# Antibody Fv mutations against a bacterial response regulatory domain-containing protein

Target, a bacterial response regulatory domain-containing protein (residues cited without a prefix): MEKALSTGIERILFVDDEMLLVTLGKQMLEPLGYEVTTRTSSIEALELFKAHPNRFDLVMTDMTMPNLPGDELALKIAEIRPGIPVILCTGFSHKITEEKAKEMGINAFLLKPILKGVMAETVRRVLDEKD

Starting Fv (heavy chain H: and light chain L:, each numbered sequentially): VH: EVQLVESGGGLVQPGGSLRLSCAASGYTIDYYFMNWVRQAPGKGLEWVGDITPFEDKTNYNQNFKDRFTISRDKSKNTAYLQMNSLRAEDTAVYYCARLNIDENFSIYLDYWGQGTLVTVSS VL: DIQMTQSPSSLSASVGDRVTITCRASESVKYYGFDVLNWFQQKPGKAPKLLIYSASNLQSGVPSRFSGSGSGTDFTLTISSLQPEDFATYYCHQFMFPPGAFGQGTKVEIK

In silico complex, binder last:
Amino acid sequence: MEKALSTGIERILFVDDEMLLVTLGKQMLEPLGYEVTTRTSSIEALELFKAHPNRFDLVMTDMTMPNLPGDELALKIAEIRPGIPVILCTGFSHKITEEKAKEMGINAFLLKPILKGVMAETVRRVLDEKD
Amino acid sequence: EVQLVESGGGLVQPGGSLRLSCAASGYTIDYYFMNWVRQAPGKGLEWVGDITPFEDKTNYNQNFKDRFTISRDKSKNTAYLQMNSLRAEDTAVYYCARLNIDENFSIYLDYWGQGTLVTVSS
Amino acid sequence: DIQMTQSPSSLSASVGDRVTITCRASESVKYYGFDVLNWFQQKPGKAPKLLIYSASNLQSGVPSRFSGSGSGTDFTLTISSLQPEDFATYYCHQFMFPPGAFGQGTKVEIK
């Protein structure tokens, strides 16, 4: 018997320049109880965050995006709100230490294509660890 | 059950305008791309354009840019195709179709309406 | 934009024949390892009906005589033993790269 997926009530900013992927992310996370705001522009996501720095409990961002890559977005967001959890979504396996990830402000990585079970567990873990 | 019903087709003169409706039931249109696809008599399927979920961004086949506008009204669960400056070659059956997406990137048009005929003739 | 080319444009066949239709994309339709390529059947006066999704997956309710194969740019729809209800027009389709694209269609007619 498989366990039920982890749920929550937290507010998530989900950023990916591909509309199909932000649609899928919202479809996977909102049934779990999260409030998901999506942006397909990293610049627009940063502007939203600057305007509302306390609106979100977690940022999930794609790595490769035009104009402002996800790791740079994460750094700029951390300058505005230190300690906000960030999950980086990438198409490649990363060989990076936990120390290097912490320096980048990255709390976890998700490999694309993102499976629902993996996403639910990772989001819950990262949110539970932020305290 | 999911259903899509097109309406608003008919006879119109060249240069005229017509608005097609795609009424959805059995699901909420906010979460899905909605596509318009047409088929001229005896011809193949031609993608006209789509509207994205949430942000309502639109994409068009370049052949229709500046003449056709896709929109939707979430309160009526209905999508629209506004067609302007109609030409004889715009004569076709117009379908709306919903895009399915899942985590395995199964990406396809899963539900179609029955189509509505637009005839552009003098 | 990705161009989708089907071959042949039409064919005549008898009940029981094996029918093969090909679809070639001008660029790969692979997305994170998945072939985003679909096959539709359309009968006169009716909307298209999905047969195969993601190159090779049979949609629910579609007879097992239909199968899809191929990857990347080259795809094939096969009907292993043609039935009277299979005389129709078949389209390949991909969505991942706006604008969405259909092949020009293959009409399968009774001989």
């Amino acid at each position: 018997m498989e366990k039920a997926l982890s749920t929550g009530i937290e507010r998530i900013l989900f950023v990916d320049d591909e509309m199909l992927l932000v649609t899928l992310g919202k479809q996977m996370l909102e049934p779990l109880g999260y409030e998901v705001t999506t942006r397909t522009s990293s610049i627009e996501a940063l502007e939203l965050f600057k305007a509302h720095p306390n609106r979100f409990d977690l940022v999930m961002t794609d790595m490769t995006m035009p104009n402002l890559p996800g790791d740079e977005l994460a750094l700029k967001i951390a300058e505005i709100r230190p300690g906000i959890p960030v999950i980086l979504c990438t198409g490649f396996s990363h060989k990076i230490t936990e120390e290097k990830a912490k320096e980048m402000g990255i709390n976890a990585f998700l490999l694309k294509p993102i499976l629902k079970g993996v996403m639910a567990e990772t989001v819950r873990r990262v949110l539970d660890e932020k305290d | 059950e999911v259903q899509l019903v097109e309406s608003g087709g008919g006879l119109v003169q060249p240069g005229g305008s017509l608005r097609l409706s795609c009424a959805a039931s059995g699901y909420t249109i906010d979460y899905y791309f909605m596509n318009w696809v047409r088929q001229a008599p005896g011809k193949g399927l031609e993608w006209v354009g789509d509207i994205t979920p949430f942000e309502d961004k639109t994409n068009y086949n370049q052949n229709f840019k500046d003449r056709f506008t896709i929109s939707r009204d979430k309160s009526k669960n209905t999508a629209y195709l506004q067609m302007n400056s109609l030409r004889a070659e715009d004569t076709a059956v117009y379908y709306c179709a919903r895009l399915n997406i899942d985590e395995n990137f199964s990406i396809y048009l899963d539900y179609w309406g029955q189509g509505t005929l637009v005839t552009v003739s003098s | 934009d990705i161009q989708m080319t089907q071959s042949p444009s039409s064919l005549s066949a008898s009940v029981g024949d094996r029918v093969t239709i090909t679809c070639r994309a001008s660029e790969s339709v692979k997305y994170y390892g998945f072939d985003v390529l679909n096959w539709f059947q359309q009968k006169p006066g009716k909307a298209p009906k999905l047969l195969i999704y993601s190159a090779s997956n049979l949609q629910s309710g579609v007879p097992s005589r239909f199968s899809g194969s191929g990857s990347g740019t080259d795809f094939t729809l096969t009907i292993s033993s043609l039935q009277p209800e299979d005389f129709a027009t078949y389209y390949c389709h991909q969505f991942m790269f706006p604008p969405g694209a259909f092949g020009q269609g293959t009409k399968v007619e009774i001989k």

All structures and binding outcomes below are computational predictions, and none was measured.

## Trial 1: H:Phe105Tyr

H:Phe105Tyr, in CDR-H3, had a large positive predicted effect and gave the current lead. The ring still rested against Leu21, Leu24 and Pro113, while a hydrogen bond formed with the Ile114 backbone. The hydroxyl probably helped by adding a polar anchor without sacrificing packing.

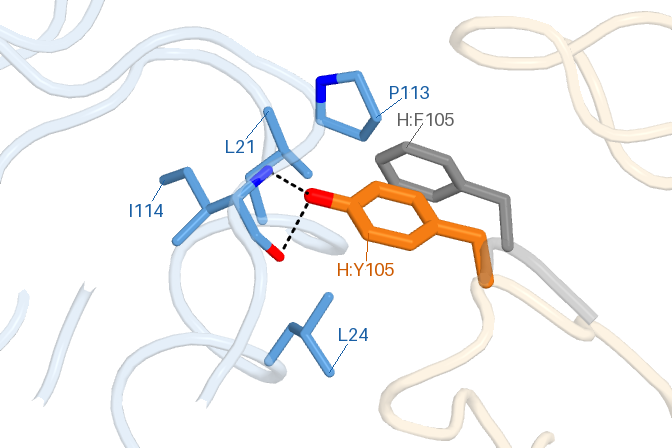
H:Phe105Tyr, with the old side chain gray, the new one orange, and target residues Leu21, Leu24, Pro113 and Ile114 blue. These views use one predicted model apiece and draw its polar contacts as dashes; only those that persist from model to model count as bonds in the text.

## Trial 2: H:Pro53Tyr

The predicted effect of H:Pro53Tyr, in CDR-H2, was strongly negative, and it was discarded. Proline had lain against Met19 and Thr23, whereas tyrosine found no stable partner. Neighbouring contacts also changed, suggesting that proline shaped the loop.

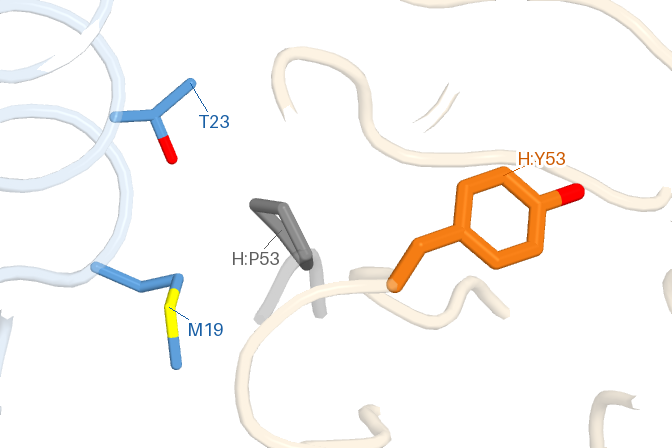
H:Pro53Tyr with Met19 and Thr23.

## Trial 3: H:Phe54Gln

H:Phe54Gln, in CDR-H2, was predicted to be neutral and was not kept. Glutamine replaced packing against Thr23 with a hydrogen bond and still touched Lys26, so an aromatic ring appeared dispensable here.

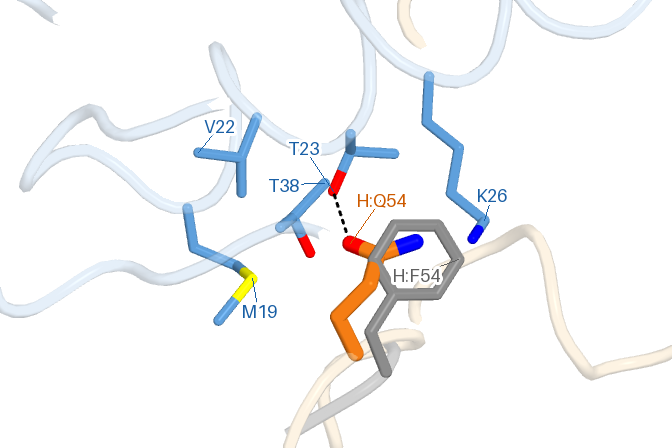
H:Phe54Gln with Met19, Val22, Thr23, Lys26 and Thr38.

## Trial 4: H:Phe54Leu, H:Asp102Gln and L:Tyr32Met

Together, H:Phe54Leu, H:Asp102Gln and L:Tyr32Met had a strongly negative predicted effect and were dropped. Leucine added contacts with Met19, Val22 and Thr38, while H:102 only grazed Leu24 in either form. In CDR-L1, methionine retained Lys112 but lost tyrosine's hydrogen bond to Glu18 and its packing against Glu18 and Leu21. That loss was a plausible cause, though it was not isolated.

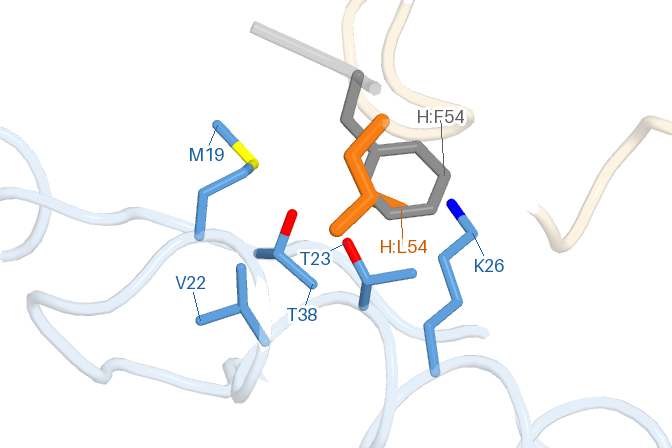
H:Phe54Leu with Met19, Val22, Thr23, Lys26 and Thr38.

## Trial 5: H:Pro53Gln and H:Ile107Met

Pairing H:Pro53Gln with H:Ile107Met produced a large negative predicted effect, so the current lead stood. Methionine preserved the CDR-H3 contact with Leu20, but glutamine lost proline's hold on Met19 and Thr23. The resemblance to trial 2 pointed to proline's removal as the likelier cause.

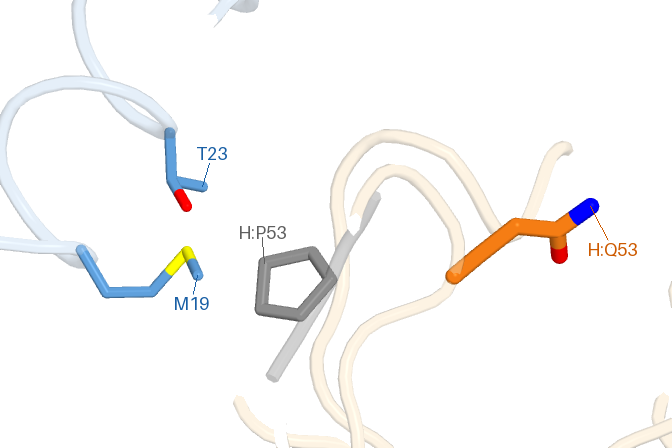
H:Pro53Gln with Met19 and Thr23.

## Trial 6: H:Tyr31Leu, H:Phe33Ile and H:Phe54Val

For H:Tyr31Leu, H:Phe33Ile and H:Phe54Val, the predicted effect was positive, and all three entered the current lead. In CDR-H1, leucine replaced glancing contacts with packing along Lys26, Gln27 and Glu30, and its backbone hydrogen-bonded to Gln27. Isoleucine touched Thr23 instead of Met19 and Leu20. Valine left Lys26 and gained Met19, Val22 and Thr38, while H:Asp30 formed a salt bridge with Lys26. Smaller side chains may have fitted this helix better, but their contributions could not be separated.

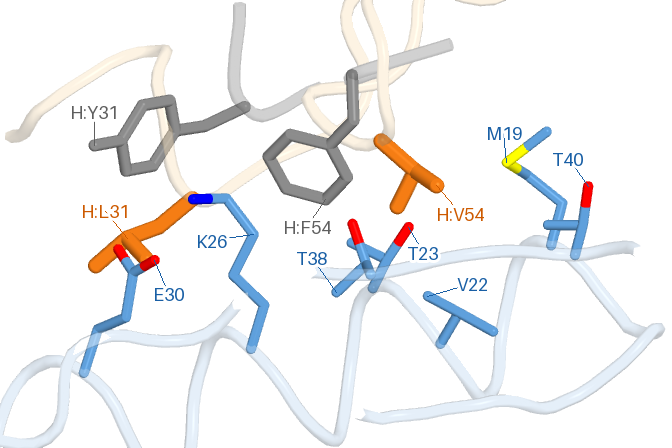
H:Phe54Val and H:Tyr31Leu with Met19, Val22, Thr23, Lys26, Glu30 and Thr38.

## Trial 7: H:Asp30Ser, H:Ile101Val and H:Tyr105Phe

H:Asp30Ser, H:Ile101Val and H:Tyr105Phe were jointly negative in predicted effect and were set aside. Serine gave up the Lys26 salt bridge, although it also removed a like charge near Glu30. In CDR-H3, valine no longer reached Leu20, and phenylalanine lost Leu24. Any of these losses could have contributed.

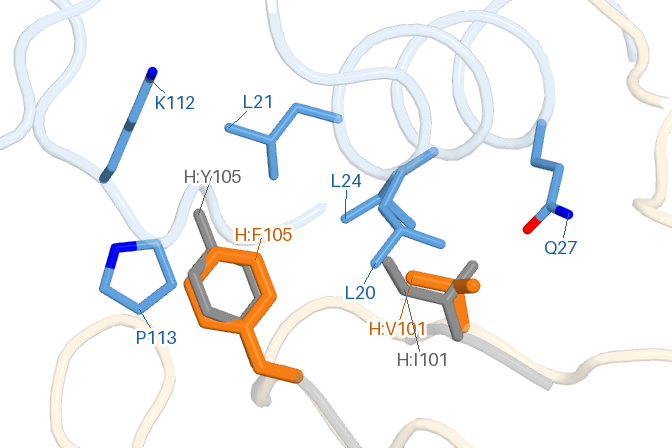
H:Tyr105Phe and H:Ile101Val with Leu20, Leu21, Leu24 and Pro113.

## Trial 8: L:Tyr32His and L:Phe97Tyr

L:Tyr32His and L:Phe97Tyr had a positive predicted effect and were carried forward. Histidine kept the hydrogen bond to Glu18 and settled against it, releasing Leu21, Gly91 and Lys112. In CDR-L3, tyrosine reached Met19 and Leu20, where phenylalanine had made no lasting contact. Either mutation could have supplied the gain.

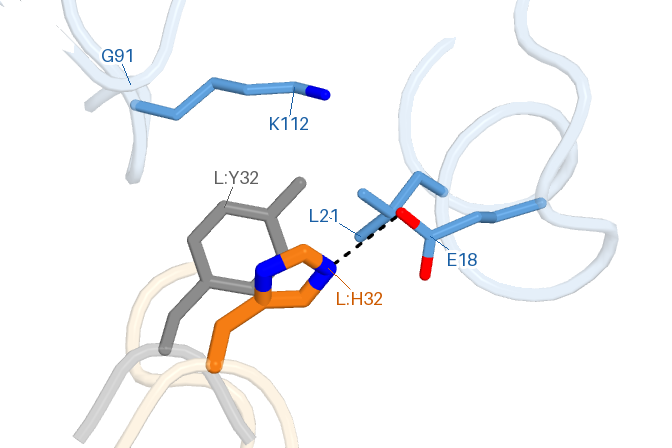
L:Tyr32His with Glu18, Leu21, Gly91 and Lys112.

## Trial 9: L:Tyr97Val

L:Tyr97Val left the prediction essentially unchanged and was not adopted. Valine lost the contacts with Met19 and Leu20 at no evident cost. This hinted that L:His32 had mattered more than that packing in trial 8.

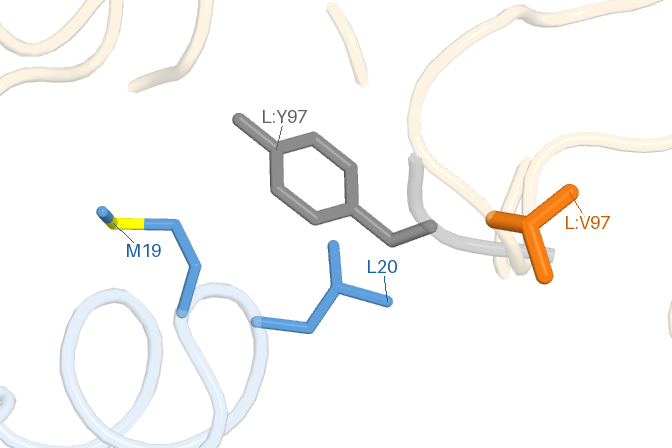
L:Tyr97Val with Met19 and Leu20.

## Trial 10: H:Tyr32Phe

The predicted effect of H:Tyr32Phe, in CDR-H1, was negligible, and the current lead kept tyrosine. Both rings lay against Gln27, suggesting that the hydroxyl contributed little.

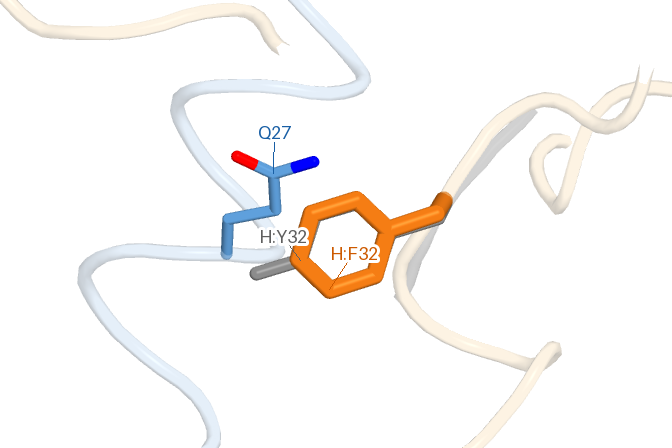
H:Tyr32Phe with Gln27.

## Trial 11: H:Val54Tyr, H:Ile101Leu and L:His32Tyr

Combining H:Val54Tyr, H:Ile101Leu and L:His32Tyr had a strongly negative predicted effect, and none was retained. H:Tyr54 met Thr23 and Lys26 instead of Met19, Val22 and Thr38. Leucine kept isoleucine's partners, while L:Tyr32 still bonded to Glu18 and regained Leu21 and Lys112. Restoring large aromatics at H:54 and L:32 may have undone earlier gains.

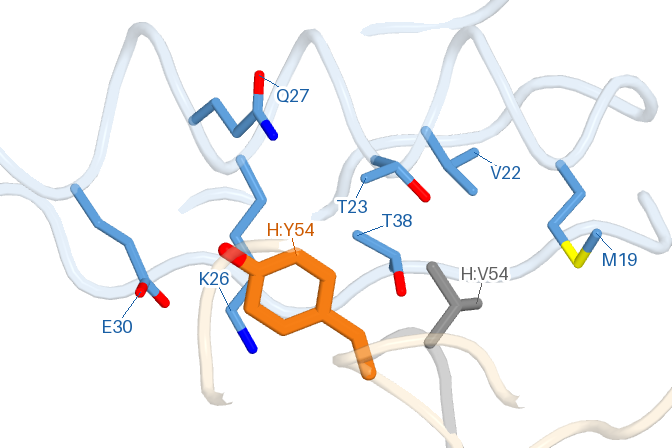
H:Val54Tyr with Met19, Val22, Thr23, Lys26 and Thr38.

## Trial 12: H:Leu31Tyr and H:Glu103Ile

With H:Leu31Tyr and H:Glu103Ile, the predicted effect was negative, and the pair was rejected. Tyrosine exchanged Lys26 for Pro31, and the neighbouring H:Asp30 salt bridge disappeared. In CDR-H3, isoleucine touched Met28 instead of Leu115 and could not reproduce glutamate's hydrogen bond to the Lys116 backbone. The polar losses may have outweighed the new packing.

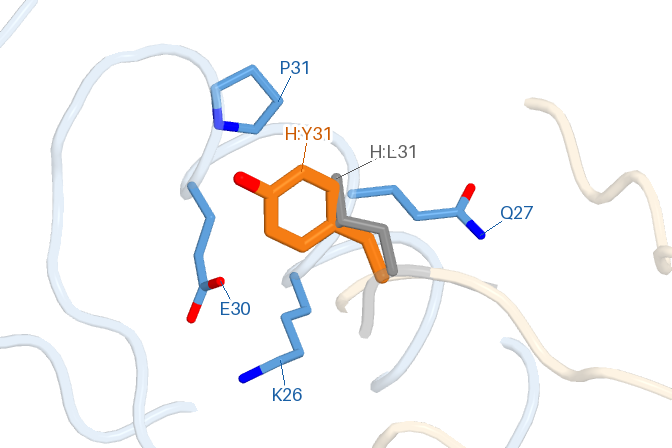
H:Leu31Tyr with Lys26, Gln27, Glu30 and Pro31.

## Trial 13: H:Tyr105Gly

H:Tyr105Gly carried a negative predicted effect and was discarded. Removing the ring eliminated its contacts with Leu21 and Pro113, and H:Glu103 lost Leu115 and Lys116. Glycine's flexibility may therefore also have loosened CDR-H3.

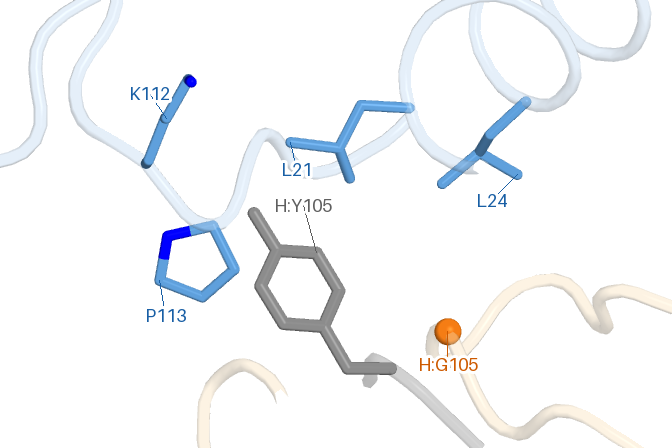
H:Tyr105Gly with Leu21, Leu24, Lys112 and Pro113.

## Trial 14: H:Ile101Tyr

For H:Ile101Tyr, the predicted effect was negative, leaving the current lead in place. Tyrosine kept Leu20 and Leu24 but traded Thr23 for Leu21, which H:Tyr105 and L:Tyr31 both lost. The larger ring probably crowded its neighbours.

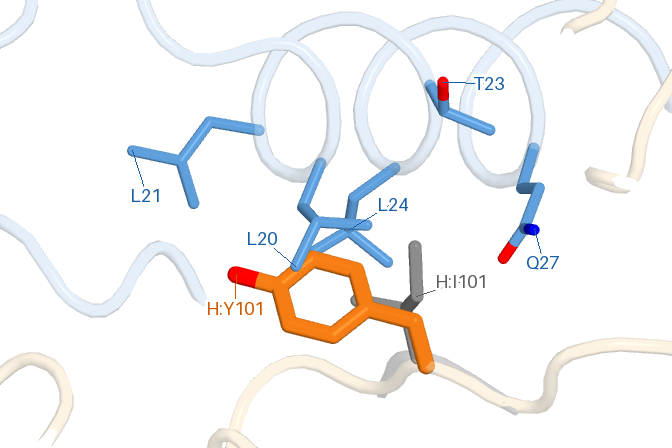
H:Ile101Tyr with Leu20, Leu21, Thr23, Leu24 and Gln27.

## Trial 15: H:Ile33Thr, H:Ile101Pro and L:Tyr97Phe

H:Ile33Thr, H:Ile101Pro and L:Tyr97Phe had a large negative predicted effect and were not kept. Threonine gained hydrogen bonds to Gln27, but proline lost the packing against Leu20, Thr23 and Leu24, and phenylalanine disengaged from Met19 and Leu20. The Fv shifted on the target, and the H:Asp30 salt bridge broke. Proline may have distorted CDR-H3, although it was not tested alone.

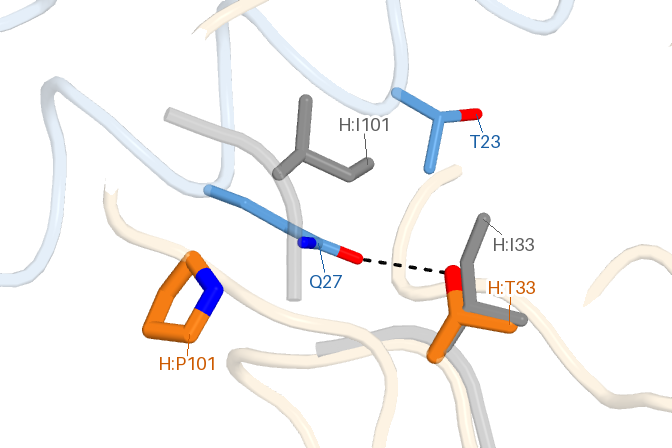
H:Ile101Pro and H:Ile33Thr with Thr23 and Gln27, the old binder superimposed on the new pose.

## Final design

The trial 8 design was the best overall, with a confidently modelled interface and a large positive predicted effect relative to the start. It carried H:Tyr31Leu, H:Phe33Ile, H:Phe54Val, H:Phe105Tyr, L:Tyr32His and L:Phe97Tyr.

Final sequence: VH: EVQLVESGGGLVQPGGSLRLSCAASGYTIDLYIMNWVRQAPGKGLEWVGDITPVEDKTNYNQNFKDRFTISRDKSKNTAYLQMNSLRAEDTAVYYCARLNIDENYSIYLDYWGQGTLVTVSS VL: DIQMTQSPSSLSASVGDRVTITCRASESVKYHGFDVLNWFQQKPGKAPKLLIYSASNLQSGVPSRFSGSGSGTDFTLTISSLQPEDFATYYCHQFMYPPGAFGQGTKVEIK

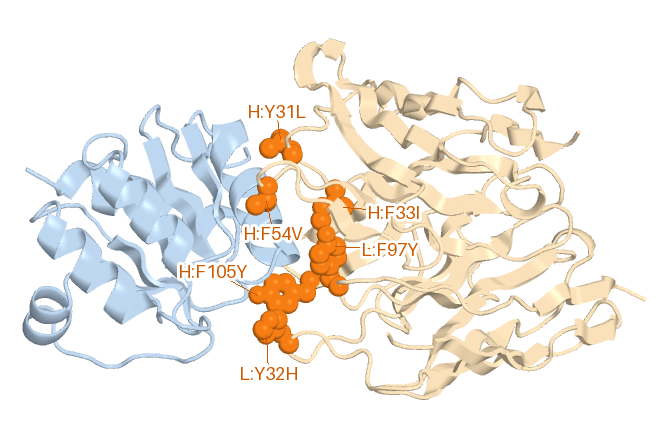
The final complex, with the target pale blue, the binder pale orange and the mutated side chains as orange spheres.

The predictions favored closely fitted nonpolar packing along the target's Met19 to Leu24 helical face, bordered by polar anchors. Single mutations supported tyrosine at H:105 against Leu21 and Pro113, proline at H:53 against Thr23, and isoleucine over tyrosine at H:101.

Less directly, combined mutations favored aliphatic residues at H:31, H:33 and H:54, histidine at L:32 for Glu18, aspartate at H:30 for Lys26, and glutamate at H:103 for the Lys116 backbone. H:32 tolerated phenylalanine, and L:97 tolerated valine. The predictions argued against replacing H:Pro53, stripping the ring or hydroxyl from H:Tyr105, crowding H:101, or giving up the polar anchors.